# Two Helices on a Chalcone Isomerase Domain: A Case Study in Recognition

## The starting design and its seat

The target was a chalcone isomerase domain-containing protein from Burkholderiales, and the binder was a 67-residue minibinder.

Target sequence: MKIPSLLQLMLATALLAATGISGAATAFEKTTALAGSTLVMNGSGTRYKAIFKVYDMAMYLPATARTPEAVLALPGPKRLSFVAQRKVTGTDLGLAFMRGLKDNNPPELMRKHIPATSRLIEIFSGKSFVDEGHTFAMEFVPGKGTQFFIQGEAQGQPIDDVEFFQMILRIWLGNDPVDMRLKEGLLGG

Starting design: DEDDEEEIIEMAKRMEKKMIILMELYELVKGDDGNKENLEEFYKIFQKFYKEFLKDYKELKEKLKKR

Structure prediction before any mutation:
């Protein structure tokens, strides 16, 4: 066995550091199962606030879709997967959902779905939080609604209906999305 | 006591965010006069946040007594 030179050791250390940096982003699975269907990852990206990462996100669909309109019109189950890149409190999430919904949905649609929005806010009230590296998710199943998860644990009951899930999708895919580069990533590119 | 100060600040931040959420929800509800279901939903959230306010306030008051 040959002992590598100091230069070879430095190069190997630098390569490991570079691969570690390159692998720092979440490696989302390419498919996931939901409601008896196999969903494919349509795209992924990172939510930034200024230069700081907030979370990584992937959107899973029954078929690929490249525009917001195609995603919204696509029937079947859908999943949004998230990995926190910093601590996010429940009230941070509740406020972000409220603002994202209001910014991307007309007021009449918002008023129609106040009961569903109220359920969403209740899920994230109090002192709860999602730590860095922890996961959260939303799963939409036709006929059941949208189920929220924190660390794989279901939060409350599913929130109906498909129209409300479309309102949620517009937080990232609407005309005033939370992050334009994330929107592009979720759409494949 | 740096831990106590941080906790007090986090309590205040939680209160502030809940107040903003209530204001945002109220703006939607007040624009839709006569919708009883939406008034009931707003009231439910208001009551929940009010109880959480009282709990946070009580905890803050107790921490200040110990100083």
């Amino acid at each position: 066995m040959k002992i590598p030179s100091l230069l070879q050791l430095m190069l190997a250390t630098a390569l490991l550091a570079a691969t570690g940096i390159s692998g720092a982003a979440t490696a989302f699975e390419k498919t996931t199962a939901l409601a008896g269907s196999t969903l494919v990852m349509n795209g992924s990206g990172t939510r930034y606030k200024a230069i700081f990462k907030v979370y990584d996100m992937a959107m899973y669909l029954p078929a690929t879709a490249r525009t917001p309109e195609a995603v919204l019109a696509l029937p079947g189950p859908k999943r949004l997967s998230f990995v926190a890149q910093r601590k996010v409190t429940g009230t941070d999430l509740g406020l972000a959902f409220m603002r994202g919904l209001k910014d991307n949905n007309p007021p009449e649609l918002m008023r129609k779905h106040i009961p569903a929005t109220s359920r969403l806010i209740e899920i994230f009230s109090g002192k709860s939080f999602v730590d860095e590296g922890h996961t959260f998710a939303m799963e939409f199943v036709p006929g059941k609604g949208t189920q929220f998860f924190i660390q794989g644990e279901a939060q409350g009951q599913p929130i109906d209906d498909v129209e409300f899930f479309q309102m949620i999708l517009r937080i990232w895919l609407g005309n005033d999305p939370v992050d334009m580069r994330l929107k592009e990533g979720l759409l494949g590119g | 006591d740096e831990d106590d100060e941080e906790e007090i600040i986090e309590m205040a931040k939680r209160m502030e965010k809940k107040m903003i959420i209530l204001m945002e929800l109220y703006e939607l509800v007040k624009g839709d006069d006569g919708n009883k279901e939406n008034l009931e939903e707003f009231y439910k959230i208001f009551q929940k946040f009010y109880k959480e306010f009282l709990k946070d306030y009580k905890e803050l008051k107790e921490k200040l007594k110990k100083r």

The binder's two helices lay mainly against target helices. On helix 1, the binder's Ile21 sat among the target's Gly94, Leu95 and Ile121, while Lys17 and Glu24 formed salt bridges with the target's Asp92 and Lys102. On helix 2, the binder's Asn38 hydrogen-bonded through its side chain to the backbone of the target's Arg111, Phe49 lay against Ile121, and Glu59 paired with Lys127. Each effect described below rests on an interface score computed from a predicted structure; nothing here was measured, neither structures nor outcomes.

## Along helix 1 and across to helix 2

The first variant combined the mutations E16K, K18R and L28V, and it was superior to the starting design by the score. All three were carried forward. Residue 16 had no lasting target contact before or after. Arg18 exchanged Lys18's contact with the target's Thr91 for a side-chain hydrogen bond to the backbone of Ser125. Val28 kept Leu28's contacts with Met110 and Arg111, added Lys102 and Ile114, and made a backbone hydrogen bond to Arg111. The smaller valine may have let the helix settle closer, but the three mutations were not separated.

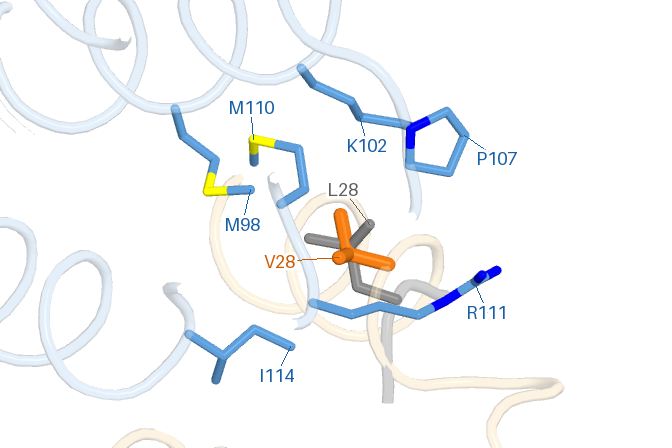
Close-up of L28V near the target's Met98, Lys102, Met110, Arg111 and Ile114, with the old side chain gray, the new one orange and the target's residues blue. Dashes in these pictures mark polar contacts in a single prediction; the text counts only contacts that most of the models share.

E41I, on helix 2, was computed to be neither favorable nor unfavorable, so the best design so far stood. Glu41 had rested against the target's Ile114 and Pro115, and Ile41 did the same, though the binder's Val29 lost its contact with Ile114. The likely reason for the small effect is that these nonpolar neighbors accept either side chain.

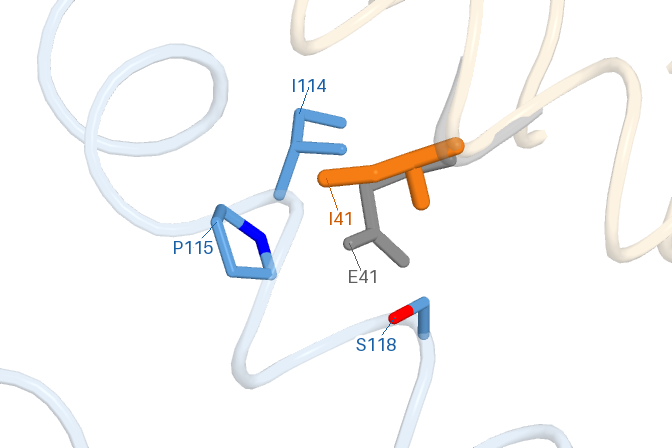
Close-up of E41I beside the target's Ile114, Pro115 and Ser118.

K17F, I45S and F49Q were made together, and the variant ranked far lower than the best design so far; none was kept. Lys17 had formed a salt bridge with the target's Asp92 and touched Thr91. Ile45 had sat against Ser118, Ile121 and Glu122, and Phe49 against Ile121 and Ser125. The variant's placement was too uncertain to read new contacts. It gave up a positive charge beside Asp92 and two nonpolar side chains near Ile121, a plausible but unseparated set of causes.

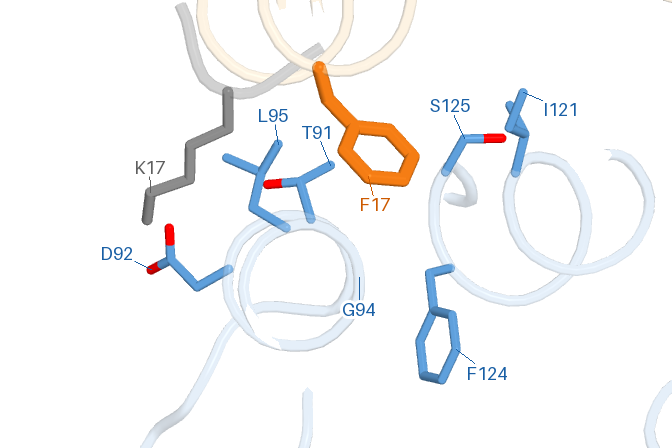
Close-up of K17F near the target's Thr91, Asp92, Leu95 and Ile121.

## The Leu95 and Ile121 pocket, with its helix 2 neighbors

With I21M, E41D and K48N together, predicted affinity was much lower, and the best design so far was unchanged. Met21 kept Ile21's contacts with the target's Gly94, Leu95 and Ile121 and added Thr91. Asp41 had only slight contact with Ile114, Pro115 and Ser118, and Asn48 little with Glu122, where Glu41 and Lys48 had sat more firmly. Val29 also lost Ile114. The shorter side chains on helix 2 may have reached too little of the target, but Met21 cannot be cleared.

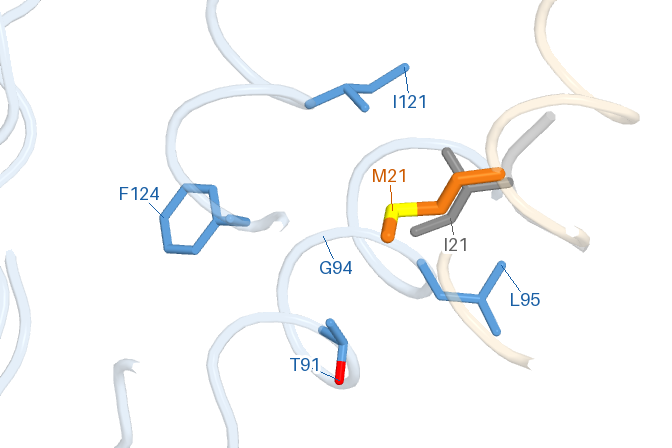
Close-up of I21M near the target's Thr91, Gly94, Leu95 and Ile121.

I21Y, V29L and D56E formed the next variant, which was expected to hurt binding badly and was set aside. Tyr21 held on to the target's Ile121 and gained Met98, but lost Gly94 and Leu95. Leu29 kept Val29's contact with Ile114, and Glu56 rested more firmly on Lys127 than Asp56 had. Elsewhere, the binder's Leu25 lost Met98 and Phe49 lost Ile121. Tyrosine's greater bulk may have been hard to fit in Ile21's place, although the mutations were not tested apart.

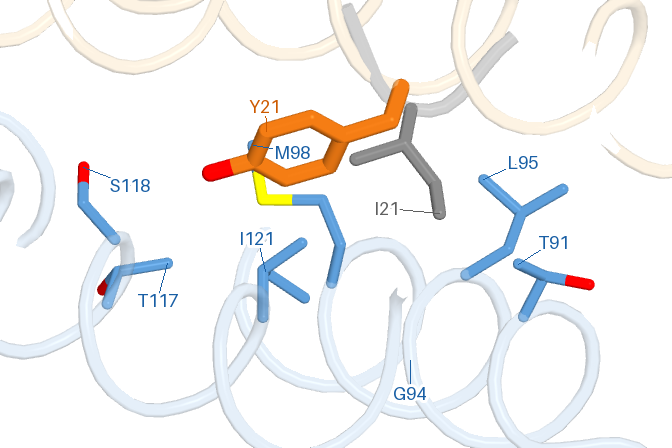
Close-up of I21Y near the target's Gly94, Leu95, Met98 and Ile121.

E41V, made alone, ranked level with the best design so far and was not adopted. Val41 touched the target's Ile114 and Pro115, just as Glu41 had. As a smaller nonpolar side chain, it probably suited these neighbors about as well.

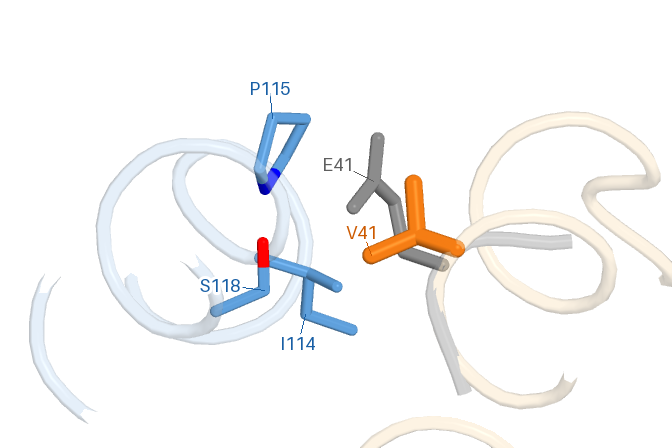
Close-up of E41V beside the target's Ile114, Pro115 and Ser118.

I21L, E27D and D32L came together and were computed to be strongly unfavorable, so all three were dropped. Before the change, Ile21 filled its place among the target's Gly94, Leu95 and Ile121, Glu27 made slight contact with Lys102, and Asp32 lay against Arg111. The new pose was too doubtful to show what replaced these contacts. D32L removed a negative charge beside a positive one, which may have contributed.

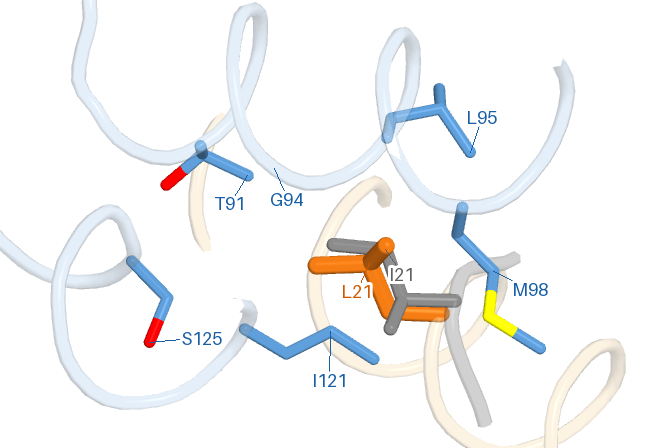
Close-up of I21L near the target's Gly94, Leu95, Met98 and Ile121.

I21V, N38D and F49W were combined in a variant that was far inferior by the score, leaving the best design so far in place. Asn38 had used its side chain to hydrogen-bond to the backbone of the target's Arg111 while resting on Ile114. Ile21 and Phe49 had both touched Ile121. No reliable placement emerged for the new side chains. Valine is smaller than isoleucine and tryptophan larger than phenylalanine, so a poorer fit around Ile121 is one possible reason.

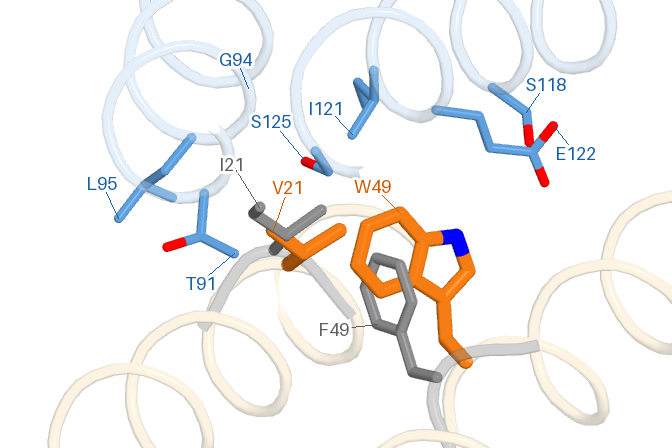
Close-up of I21V and F49W near the target's Leu95, Ile121, Glu122 and Ser125.

## The loop end and the outer faces of the helices

K30M, a single mutation near the end of helix 1, ranked lower than the best design so far and was rejected. Lys30 had made only slight contact with the target's Arg111, and Met30 made no lasting one. The contacts do not explain the loss, particularly since the change removed a positive charge from near another.

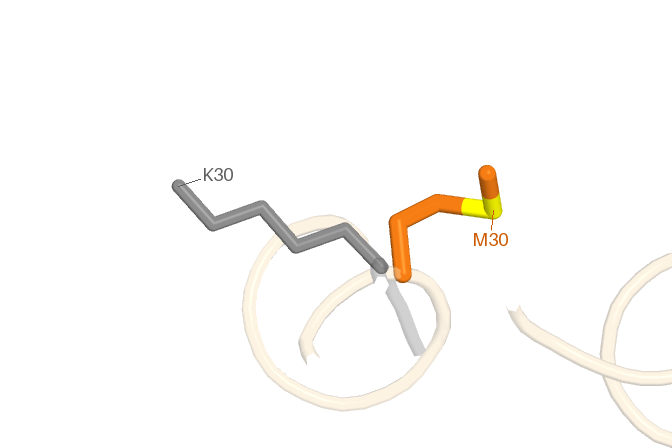
Close-up of K30M, with no target residue close enough to be drawn.

K17Y, D32Y and E41M were introduced together, and predicted affinity fell far below that of the best design so far, which remained unchanged. Lys17 had paired with the target's Asp92, Asp32 had lain against Arg111, and Glu41 had touched Ile114 and Pro115. The variant had no dependable pose. Two of its mutations replaced a charged side chain that faced an opposite charge, which may account for part of the drop.

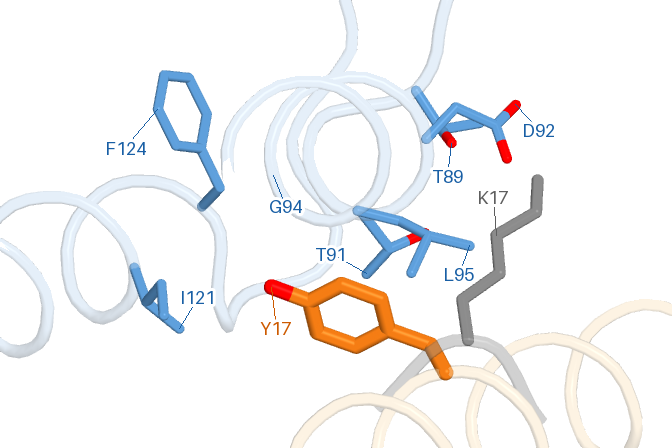
Close-up of K17Y near the target's Thr91, Asp92, Leu95 and Ile121.

R14H was expected neither to help nor to hurt, and Arg14 was retained. Arg14 had rested against the target's Lys127, placing two positive charges close together. His14 made only light contact with Thr91, Gly126 and Lys127, while the binder's Gly31 gained a backbone hydrogen bond to Arg111. Perhaps little was lost because the original contact brought like charges together.

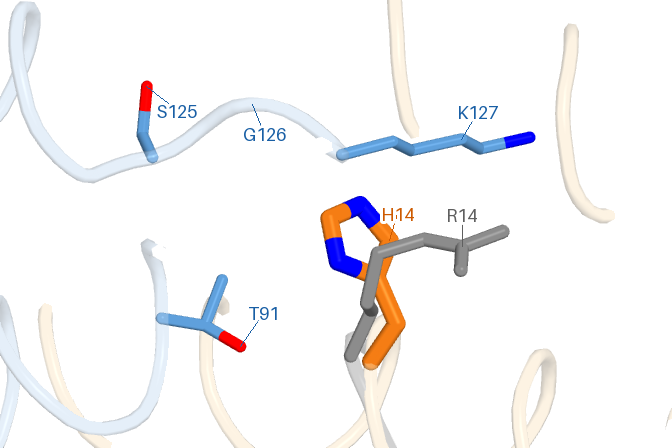
Close-up of R14H near the target's Thr91, Ser125, Gly126 and Lys127.

K16Y, E27D and E41T made up a variant that scored on a par with the best design so far, and none was carried forward. Tyr16, like Lys16, had no lasting target contact. Asp27 formed a salt bridge with the target's Lys102, while Thr41 kept Ile114 but lost Pro115. The gain at one position may have offset the loss at the other.

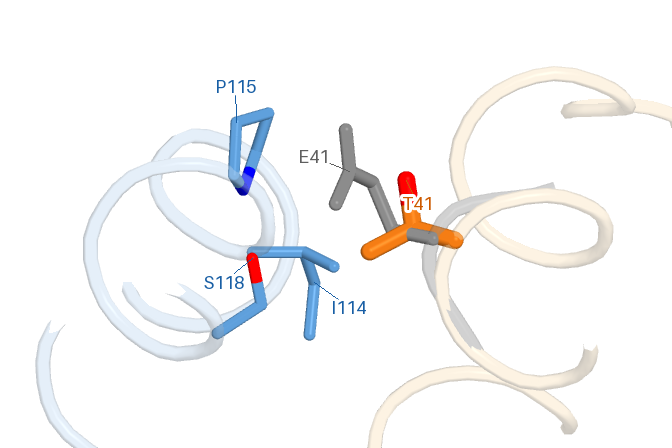
Close-up of E41T beside the target's Ile114, Pro115 and Ser118.

M15G, a single mutation on helix 1, was computed to be favorable and was carried forward into a new best design. Neither Met15 nor Gly15 had a lasting target contact, and the binder's Ile45 lost its contact with Ser118. The contacts therefore do not explain the improvement. Glycine usually makes a helix more flexible, so the result does not amount to a general rule.

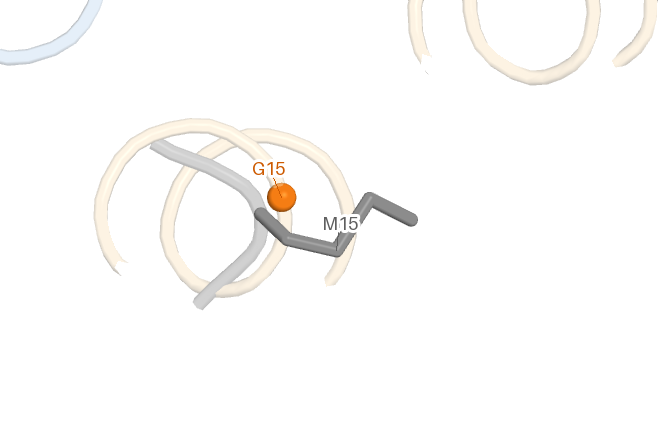
Close-up of M15G, with no target residue close enough to be drawn.

## The basic patch and the neighboring helix 1 contacts

I21L, E24A and F49L were tried together, and the variant was inferior to the best design so far, so it was discarded. Leu21 kept the target's Gly94, Leu95 and Ile121 and added Met98. Ala24 still touched Met98 but lost Glu24's salt bridges with Arg99 and Lys102. Leu49 kept Ser125 but lost Ile121. Several nonpolar contacts were gained elsewhere, yet they did not make up the difference. Losing a negative charge between two positive ones is a likely contributor, though not an isolated cause.

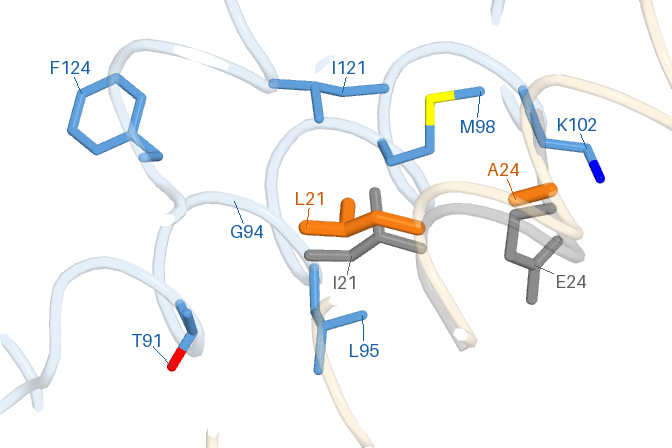
Close-up of I21L and E24A near the target's Leu95, Met98, Lys102 and Ile121.

E24D, made alone, also ranked lower, and Glu24 stayed. Asp24 kept the contacts with the target's Met98 and Lys102 and the salt bridges with Arg99 and Lys102. Glu41 even gained a hydrogen bond to Ser118, and Ile45 regained contact with that residue. The listed contacts do not explain the loss; aspartate's shorter side chain may simply have been less well suited to the site.

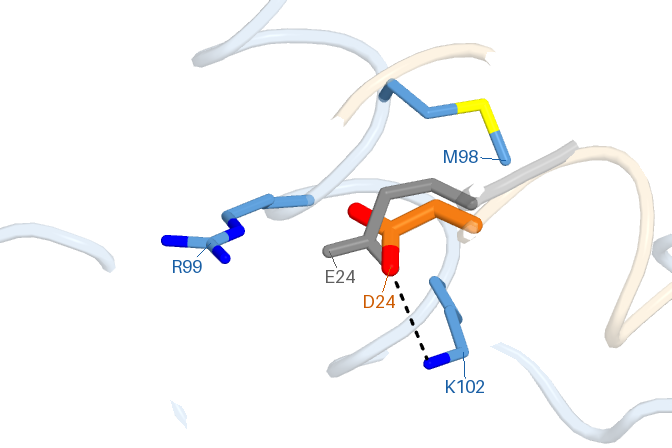
Close-up of E24D near the target's Met98, Arg99 and Lys102.

K17S, L25Q and E27P were combined, and the variant was expected to hurt binding severely; the best design so far was kept. Lys17 had paired with the target's Asp92, Leu25 had rested on Met98, and Glu27 had lightly touched Lys102. The new pose could not be trusted. Proline commonly disrupts a helix, so E27P may have disturbed more than its own contact, but the other two mutations could also have contributed.

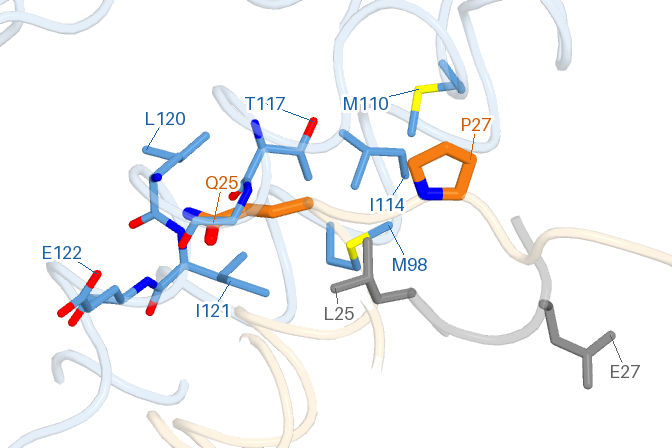
Close-up of L25Q and E27P, with the variant laid onto the earlier design's pose, near the target's Met98, Ile114, Thr117 and Ile121.

I20L, E41V and D56E together left the predicted ranking essentially unchanged, and the best design so far was not replaced. Leu20 kept Ile20's contact with the target's Leu95, and Val41 kept Ile114 and Pro115. Glu56 rested more firmly on Lys127, and Glu24 gained contact with Arg99. The swaps largely preserved the character of the contacts, which may be why so little changed.

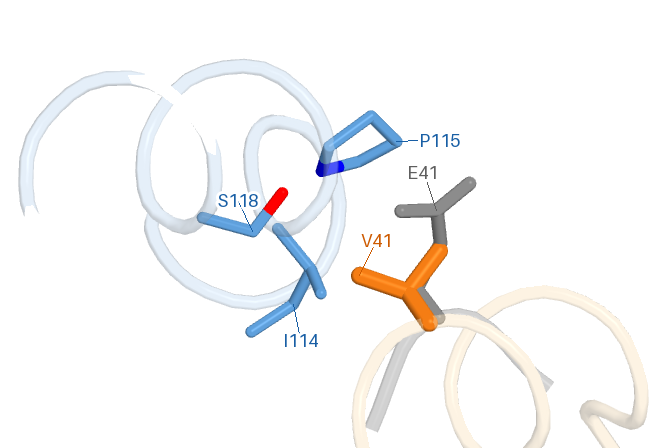
Close-up of E41V, with the old binder laid onto the new pose, beside the target's Ile114, Pro115 and Ser118.

## The complete interface

The best design overall was the one reached with M15G, which also carried E16K, K18R and L28V. It ranked higher than the starting design, and its interface was predicted with confidence. Whether it binds in reality is unknown.

Final design: DEDDEEEIIEMAKRGKKRMIILMELYEVVKGDDGNKENLEEFYKIFQKFYKEFLKDYKELKEKLKKR

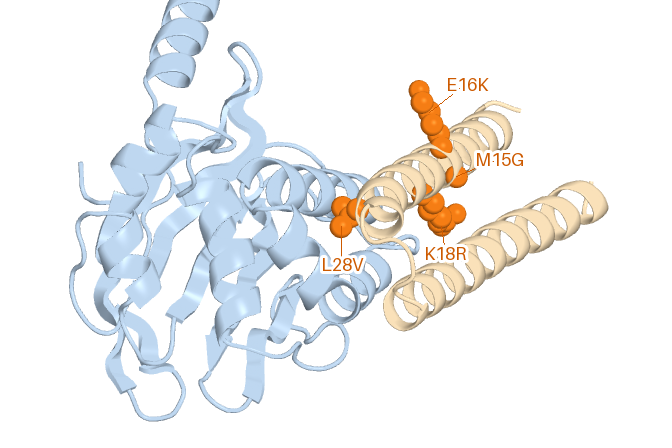
The whole final complex, with the target pale blue, the binder pale orange and the side chains that differ from the start shown as orange spheres.

## What this target wants from a binder

The predictions favor a nonpolar center edged by matched charges. At binder position 21, isoleucine facing the target's Gly94, Leu95 and Ile121 was never bettered: variants with methionine, tyrosine, leucine or valine all ranked lower, though always alongside other mutations. Phe49 deserves similar caution.

Around that center, the predictions favor a positive side chain at position 17 facing Asp92, and a negative one at 32 facing Arg111. Every variant that replaced either ranked far lower, again in combination. The evidence at position 24 is firmer: glutamate, near Arg99 and Lys102, outranked aspartate in a direct comparison. Asn38, with its hydrogen bond to the backbone of Arg111, is also best kept, on the evidence of one combined variant.

Position 41 is more tolerant. Isoleucine and valine matched glutamate beside Ile114 and Pro115, while aspartate and methionine appeared only in variants that ranked far lower. Valine at 28 and arginine at 18 belonged to a favorable set, but their separate contributions are unknown.

What to avoid, by these predictions, is removing a charge that faces its opposite, reshaping the Ile21 site, or placing proline within helix 1. Contacts alone are not a complete guide, as K30M and M15G both showed.